# Nanobody design against a DUF4429 domain-containing protein

The target is a DUF4429 domain-containing protein from unclassified Thermoplasmata.

Target sequence: MPDIIMEINAKKADIILYDNKIKINRRKRGGILGGIPQERVLMLKDISNVNFTPVLRFRTVYGFIQFVIKGAENRQYSGDPREYREVDSDENVVTFGYKEMPVFEGLRDAV

Starting nanobody, numbered sequentially along the chain: EVQLVESGGGVVQPGGSLRLSCVASRIDISDANAAWYRQTPGNQRDWLATILYGGHRFYADSVKGRFTVSRDNAKNTVYLQMNSLRPEDTALYYCRDLNRTYWGQGTLVTVSS

A model of the two together, with the target as the first chain:
């Protein structure tokens, strides 16, 4: 029985970090997520690192955390605003707003 | 041997307050991520609160607004301040260094009228 390390209730998703895995439960808002699962479970042993893009005050409207999976093809993002749909629809990525950024910094540091 | 020792439990009336302490030995709690849990007989341990080395704090919905986790680095201690206690808060309370799977003996909190 894995123990919970932290729980994050964010605008886009609820995230639970356990001592061996991350569980991402995405909120549905009026539609289908284009094949992306509502629940994503990532074993920590399968994550090589996280990529973290902050919200830059007065310059960008979202940031994101990407869980990079060992041995898988991981999408590369430049931070271009046109990438939002691709970033927001990636099952290994969670986007967040400025107010949520400290919480996601905590998640990055705990993984 | 590394130990986290919980204390501060006791009997309190509903609506009362208690502060639990978690004193660390052989590790520097200022560099650790620490968390509080509780357990009742026959049930799984419930996560309550986490404090990260950078000071970020996280709470379970069931205790948000009533419980506060904090750290005093000079005393190598993590605290759990529990306010507005309810009978359902009665449990054995544990603290944990999140880099370890060790569980101490805990401290008993009883909330009864």
């Amino acid at each position: 029985m894995p123990d919970i390390i932290m729980e994050i209730n964010a605008k886009k998703a609820d995230i639970i970090l356990y001592d061996n895995k991350i569980k991402i439960n995405r909120r549905k808002r009026g539609g289908i997520l284009g094949g992306i699962p509502q629940e994503r479970v990532l074993m920590l042993k399968d994550i090589s690192n996280v990529n973290f893009t902050p919200v830059l005050r007065f310059r960008t409207v979202y940031g994101f955390i990407q869980f990079v999976i060992k041995g898988a093809e991981n999408r590369q993002y430049s931070g271009d605003p046109r990438e939002y749909r691709e970033v927001d629809s990636d099952e290994n990525v969670v986007t967040f707003g400025y107010k949520e950024m400290p919480v996601f910094e905590g998640l990055r540091d705990a993984v | 041997e590394v130990q986290l020792v919980e204390s501060g439990g006791g009997v309190v009336q509903p609506g009362g307050s208690l502060r639990l302490s978690c004193v660390a030995s052989r590790i520097d709690i200022s560099d650790a991520n620490a968390a509080w849990y509780r357990q009742t007989p026959g049930n799984q341990r419930d996560w309550l609160a986490t404090i990260l080395y950078g000071g970020h704090r996280f709470y379970a919905d069931s205790v948000k607004g009533r419980f506060t986790v904090s750290r005093d680095n000079a005393k190598n201690t993590v605290y759990l301040q529990m306010n507005s206690l309810r009978p359902e808060d009665t449990a054995l309370y544990y603290c944990r260094d999140l880099n370890r799977t060790y569980w101490g003996q805990g401290t008993l909190v009883t909330v009864s009228s």

All structures and binding outcomes here are computed predictions, and none comes from an experiment.

## Y53F and L98Y

With Y53F in CDR2 and L98Y in CDR3, the candidate ranks lower than the starting nanobody, which remains the working design. Binder Y53 has no steady target contact, while L98 packs against target I5. The candidate has no reliable binding pose. Tyrosine may be too bulky beside I5, but the lost hydroxyl at 53 could also matter.

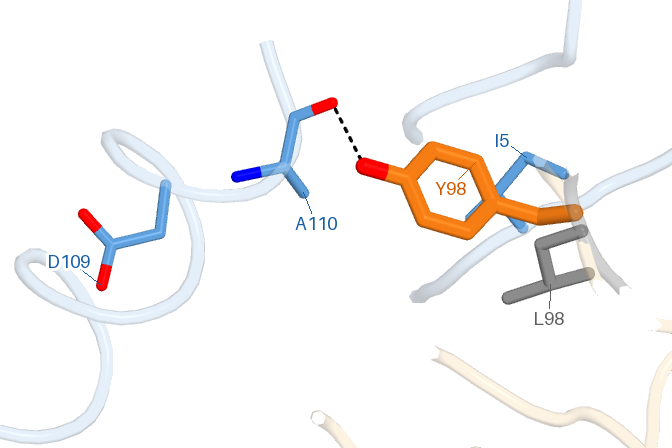
L98Y beside target I5, D109 and A110, with the old side chain gray, the new one orange and target residues blue. The close-ups each come from a single predicted structure, whose polar contacts are dashed; the text follows the consensus of the predictions, so the two can differ.

## F58L and L98Y

Pairing F58L in CDR2 with L98Y reduces predicted binding. Binder F58 lies against target M6, I8, V103 and G106, bridging a strand and a helix. Leucine keeps the hydrophobic character but lacks the broad, flat ring. No dependable pose emerges, and with L98Y present again, either replacement could be responsible.

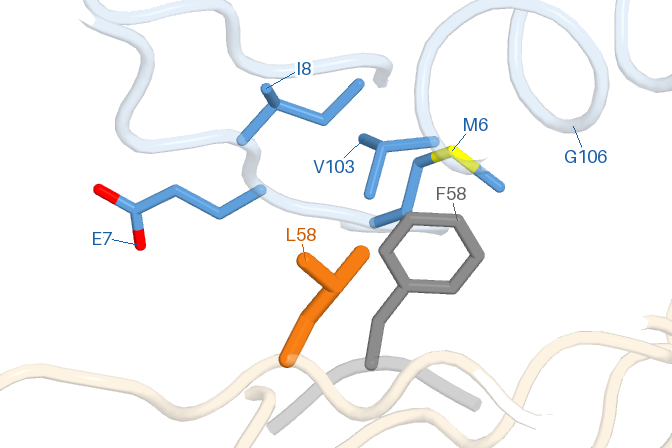
F58L with target M6, I8, V103 and G106.

## H56L

The CDR2 replacement H56L ranks lower on its own. Binder H56 hydrogen-bonds to the backbone of target P102 and rests against P102, E105 and G106 on the helix. Leucine's side chain cannot make that bond, which may explain why the candidate's placement becomes uncertain.

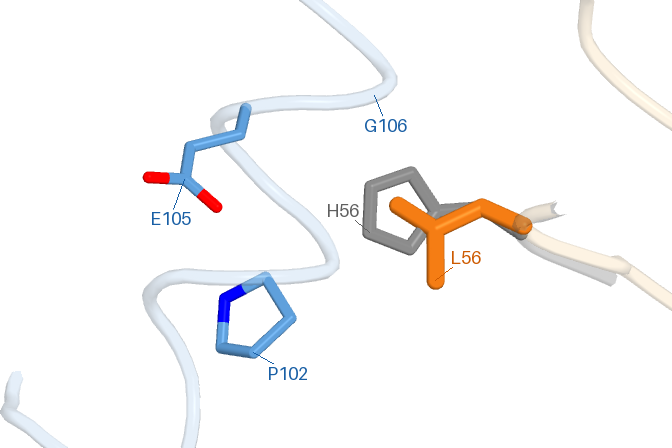
H56L with target P102, E105 and G106.

## L98W

Predicted binding is reduced by L98W alone. The leucine that packs on target I5 gives way to a rigid double ring, and the complex is no longer modelled with confidence. Together with the tyrosine candidates, this suggests limited room beside I5.

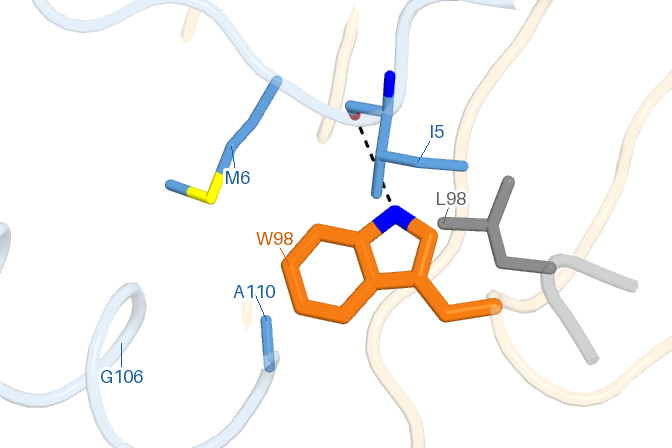
L98W with target I5, M6, G106 and A110.

## L52H

The candidate carrying L52H in CDR2 ranks below the working design. Binder L52 touches target M6 and G106, where the absence of a glycine side chain lets leucine approach the helix closely. Histidine yields no trustworthy pose, perhaps because a polar ring suits this nonpolar spot in neither shape nor chemistry.

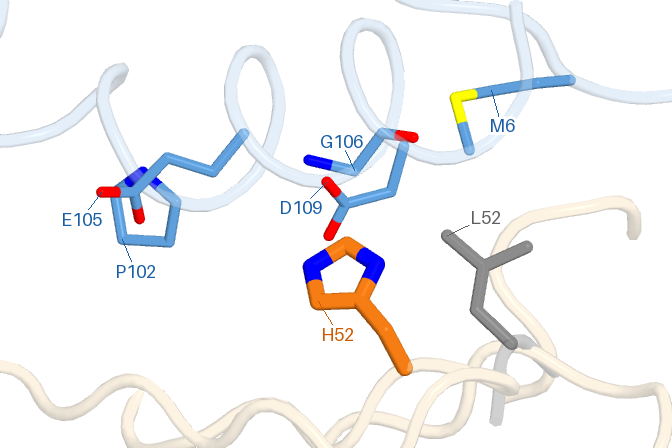
L52H near target M6, E105, G106 and D109.

## T50W and F58N

Two CDR2 replacements, T50W and F58N, together reduce predicted binding. Binder T50 hydrogen-bonds to the backbone of target I5, and F58 covers the hydrophobic patch around M6 and I8. Tryptophan swaps a small hydroxyl-bearing side chain for considerable bulk, while asparagine removes the aromatic cover. Either could account for the lack of a settled pose.

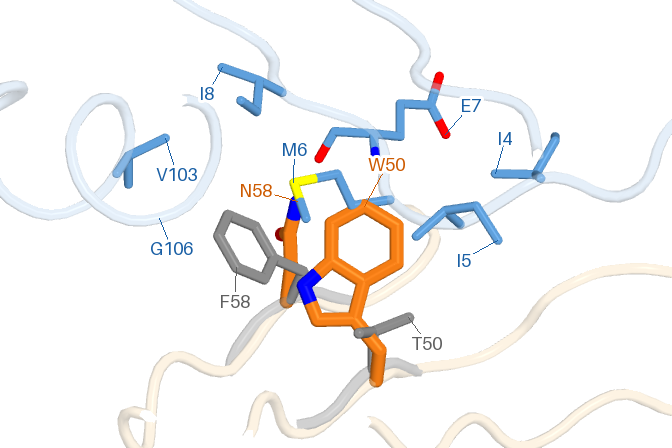
T50W and F58N laid onto the earlier design's pose, near target I5, M6, I8 and V103.

## T50V and R96N

Combining T50V with R96N in CDR3 gives a lower-ranking candidate. Valine resembles threonine in shape but has no hydroxyl to offer the backbone of target I5. Neutral asparagine cannot reproduce the salt bridges from binder R96 to target D3 and D19. The pose is unreliable, and the two losses cannot be weighed separately.

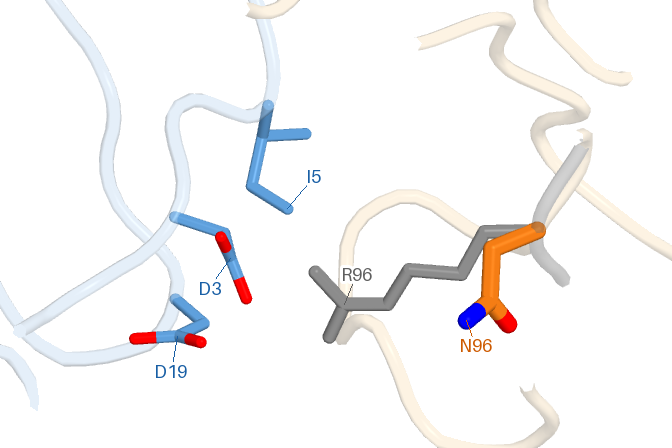
R96N laid onto the earlier design's pose, with target D3, I5 and D19.

## F58M and L98K

Predicted binding drops with F58M and L98K. Flexible methionine replaces the ring lying on target M6, I8, V103 and G106, and lysine brings a charge to the position beside hydrophobic I5. Both plausibly weaken the nonpolar fit, and no convincing pose is found.

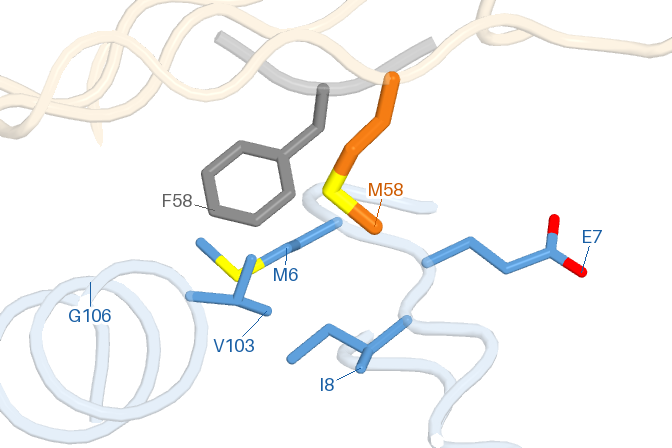
F58M with target M6, I8, V103 and G106.

## T50L and L52A

The pair T50L and L52A ranks lower. Leucine at binder position 50 cannot supply threonine's hydrogen bond to target I5, and alanine at 52 is probably too short to fill the space against M6 and G106. The candidate has no well-defined pose that might show which matters more.

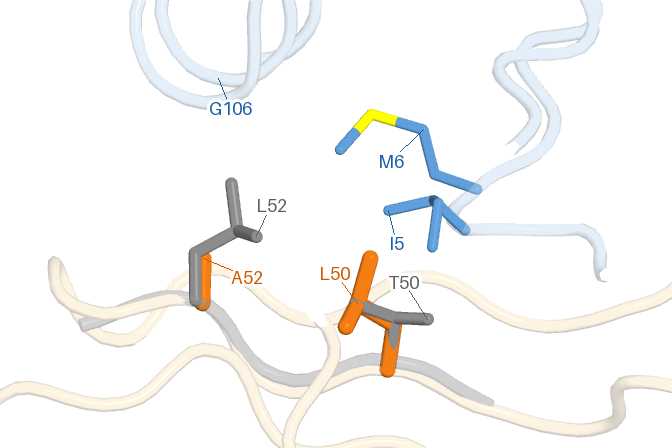
T50L and L52A laid onto the earlier design's pose, with target I5, M6 and G106.

## H56V

With H56V, predicted binding is reduced, and the starting nanobody is still the working design. Valine, like leucine, cannot replace histidine's hydrogen bond to the backbone of target P102, and it too leaves the pose in doubt. The two single replacements suggest that hydrophobic contact is not enough here, though they do not separate the bond from the ring's shape.

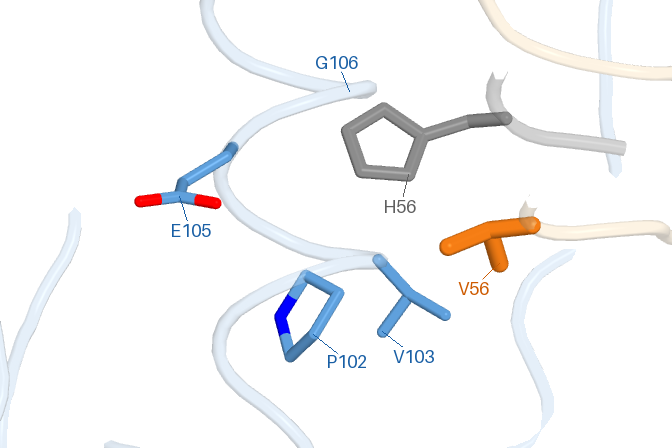
H56V with target P102, E105 and G106.

## N33H and L98V

N33H in CDR1 together with L98V improves predicted binding, and this candidate becomes the working design. Binder N33 has no steady target contact, whereas H33 just brushes target D109 and A110. V98 still packs on I5 despite being smaller than leucine. The gain could come from the added reach toward the helix, a neater fit beside I5, or both.

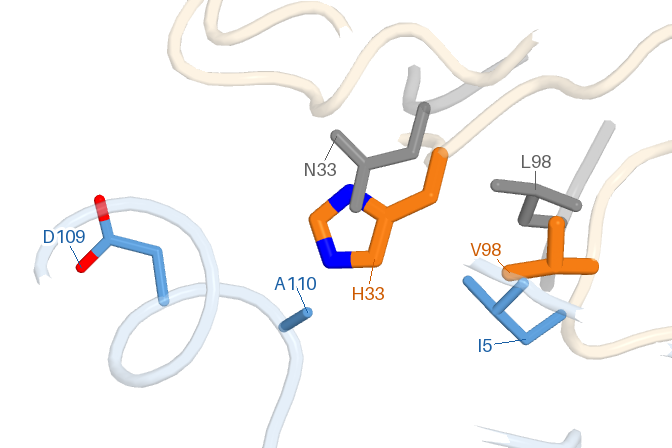
N33H and L98V with target I5, D109 and A110.

## F58Y

The F58Y candidate ranks higher and is carried forward. Tyrosine keeps the packing against target M6, I8 and G106 and adds hydrogen bonds to the backbone at V103 and L107. As the only replacement, it can take the credit. The likely reason is that it preserves the ring lost with leucine, asparagine and methionine while giving the helix backbone a polar partner.

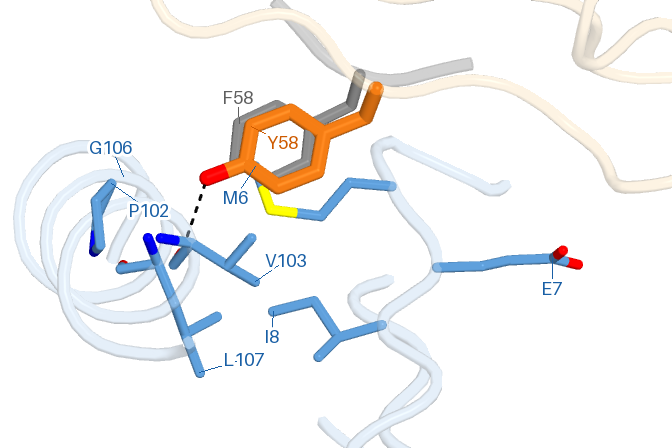
F58Y with target M6, I8, V103, G106 and L107.

## A34T and T101N

With A34T in CDR1 and T101N in CDR3, predicted binding is greatly improved, and both join the working design. Neither position has a steady target contact before or after. Elsewhere, binder framework residue R45 gains a salt bridge to target D3, while R96 loses its own to D3 and keeps the one to D19. An indirect effect on loop shape is possible, but the contacts do not explain so large a gain or assign it to either replacement.

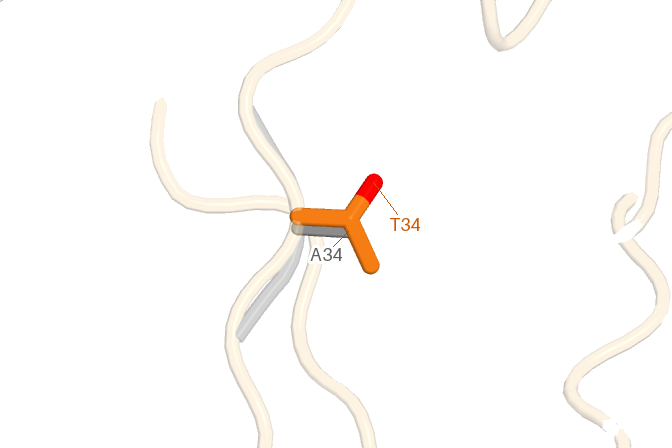
A34T, with no target residue close enough to be drawn.

## L52F and R96K

Introducing L52F and R96K makes the candidate rank far lower. In the working design, binder L52 packs on target M6, G106 and A110, and R96 pairs with D19. Phenylalanine may crowd the helix, while lysine keeps the charge but has less reach and fewer hydrogen-bonding options than arginine. No credible pose remains to distinguish these explanations.

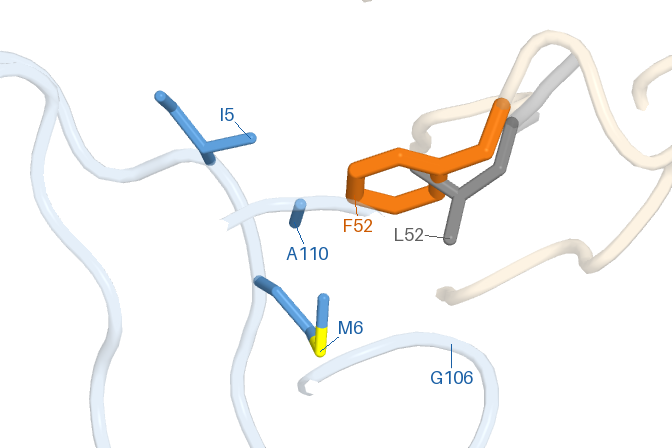
L52F with target I5, M6, G106 and A110.

## L52Q and V98I

Predicted binding falls sharply with L52Q and V98I, so both are set aside. Glutamine brings a polar amide to the nonpolar contact with target M6, G106 and A110. Isoleucine adds just one carbon to the valine beside I5, and the pose cannot be assigned with confidence. Glutamine is the likelier cause, given the result with L52H, but V98I is not tested alone.

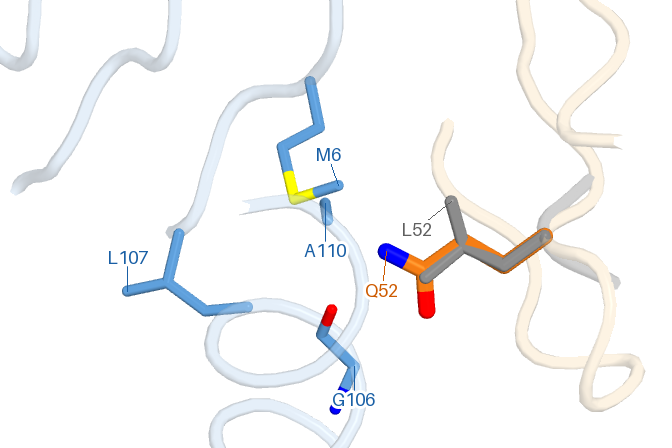
L52Q laid onto the earlier design's pose, with target M6, G106, L107 and A110.

## Y53F and Y58R

The candidate with Y53F and Y58R ranks far below the working design. Binder Y53 only grazes target D109, and F53 packs against it. R58 touches V103 but loses tyrosine's backbone hydrogen bond there and its packing on M6 and I8.

Nearby, binder H56 loses its bond to target P102 and its contact with G106, and L52 leaves A110, although H33 now packs on that residue. The pattern suggests that the ring at 58 helps seat the rest of CDR2, though Y53F may contribute.

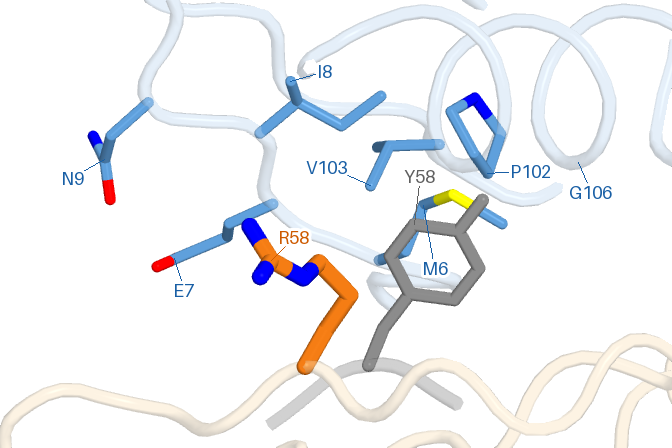
Y58R with target M6, I8, P102, V103 and G106.

## Y59F

Y59F in CDR2 leaves predicted binding essentially unchanged, and the working design keeps its tyrosine. Neither side chain has a steady target contact, so this hydroxyl appears to matter little to the interface.

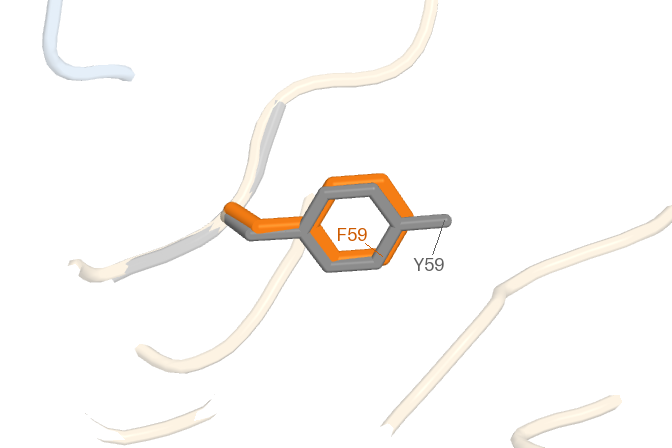
Y59F, with no target residue near enough to be shown.

## L52H and Y58N

Together, L52H and Y58N greatly reduce predicted binding. Histidine replaces the leucine against target M6, G106 and A110. Asparagine replaces the ring on M6 and I8, and is probably too short to reach the V103 backbone as tyrosine does. With both hydrophobic contacts around M6 altered, the candidate has no reliable pose and is dropped.

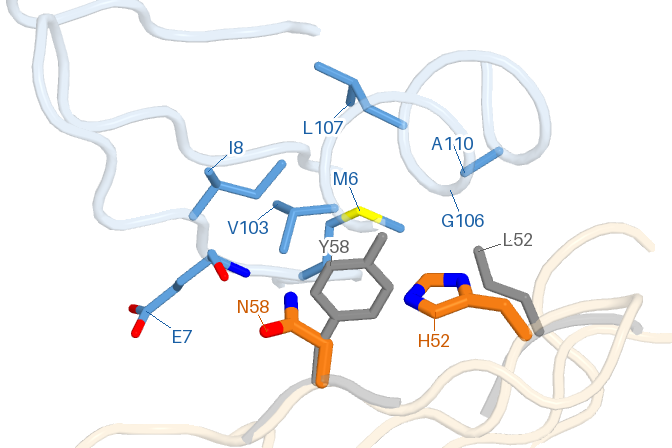
L52H and Y58N laid onto the earlier design's pose, with target M6, I8, V103, G106 and A110.

## The final design

The best design overall carries N33H, A34T, F58Y, L98V and T101N. It ranks far higher than the starting nanobody, and its interface is predicted with confidence.

Final sequence: EVQLVESGGGVVQPGGSLRLSCVASRIDISDAHTAWYRQTPGNQRDWLATILYGGHRYYADSVKGRFTVSRDNAKNTVYLQMNSLRPEDTALYYCRDVNRNYWGQGTLVTVSS

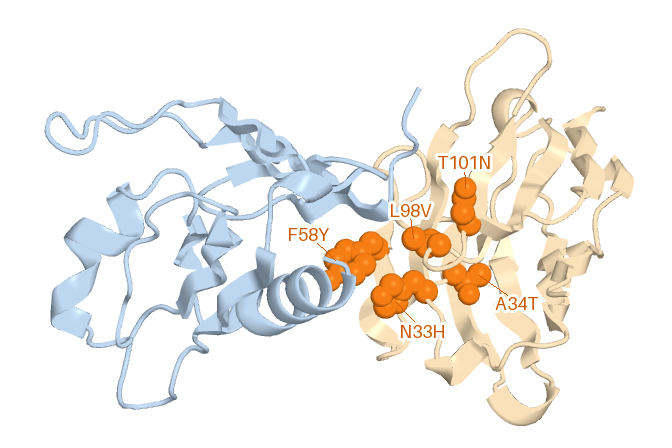
The whole final complex, with the target pale blue, the binder pale orange and side chains that differ from the start as orange spheres.

## What this target wants from a binder

The predictions favor a binder that holds both the target's N-terminal segment and its C-terminal helix. Along the first, binder framework residues Y37 and W103 pack on target D3, and W47 lies along I4 through E7. Y37 hydrogen-bonds to the I4 backbone, and W47 and T50 to that of I5. Binder R45 and R96 pair with target D3 and D19, respectively. The framework contacts are untested by replacement, as is the potentially repulsive approach of binder D61 to target E7.

Against the helix, the predictions favor tyrosine at binder position 58, with its ring on target M6 and I8 and a hydrogen bond to the V103 backbone. They favor histidine at 56 for the P102 backbone, and leucine at 52 for the nonpolar surface of M6, G106 and A110. H33, which bonds to the D109 backbone in the final model, and a compact valine at 98 against I5 are supported as a pair. So are T34 and N101, whose large predicted benefit involves no steady contact from either.

The clearest replacements to avoid are leucine or valine at 56, histidine at 52 and tryptophan at 98, each of which reduces predicted binding alone. Paired replacements also argue, less directly, against giving up the ring at 58, leucine at 52, threonine at 50 or arginine at 96.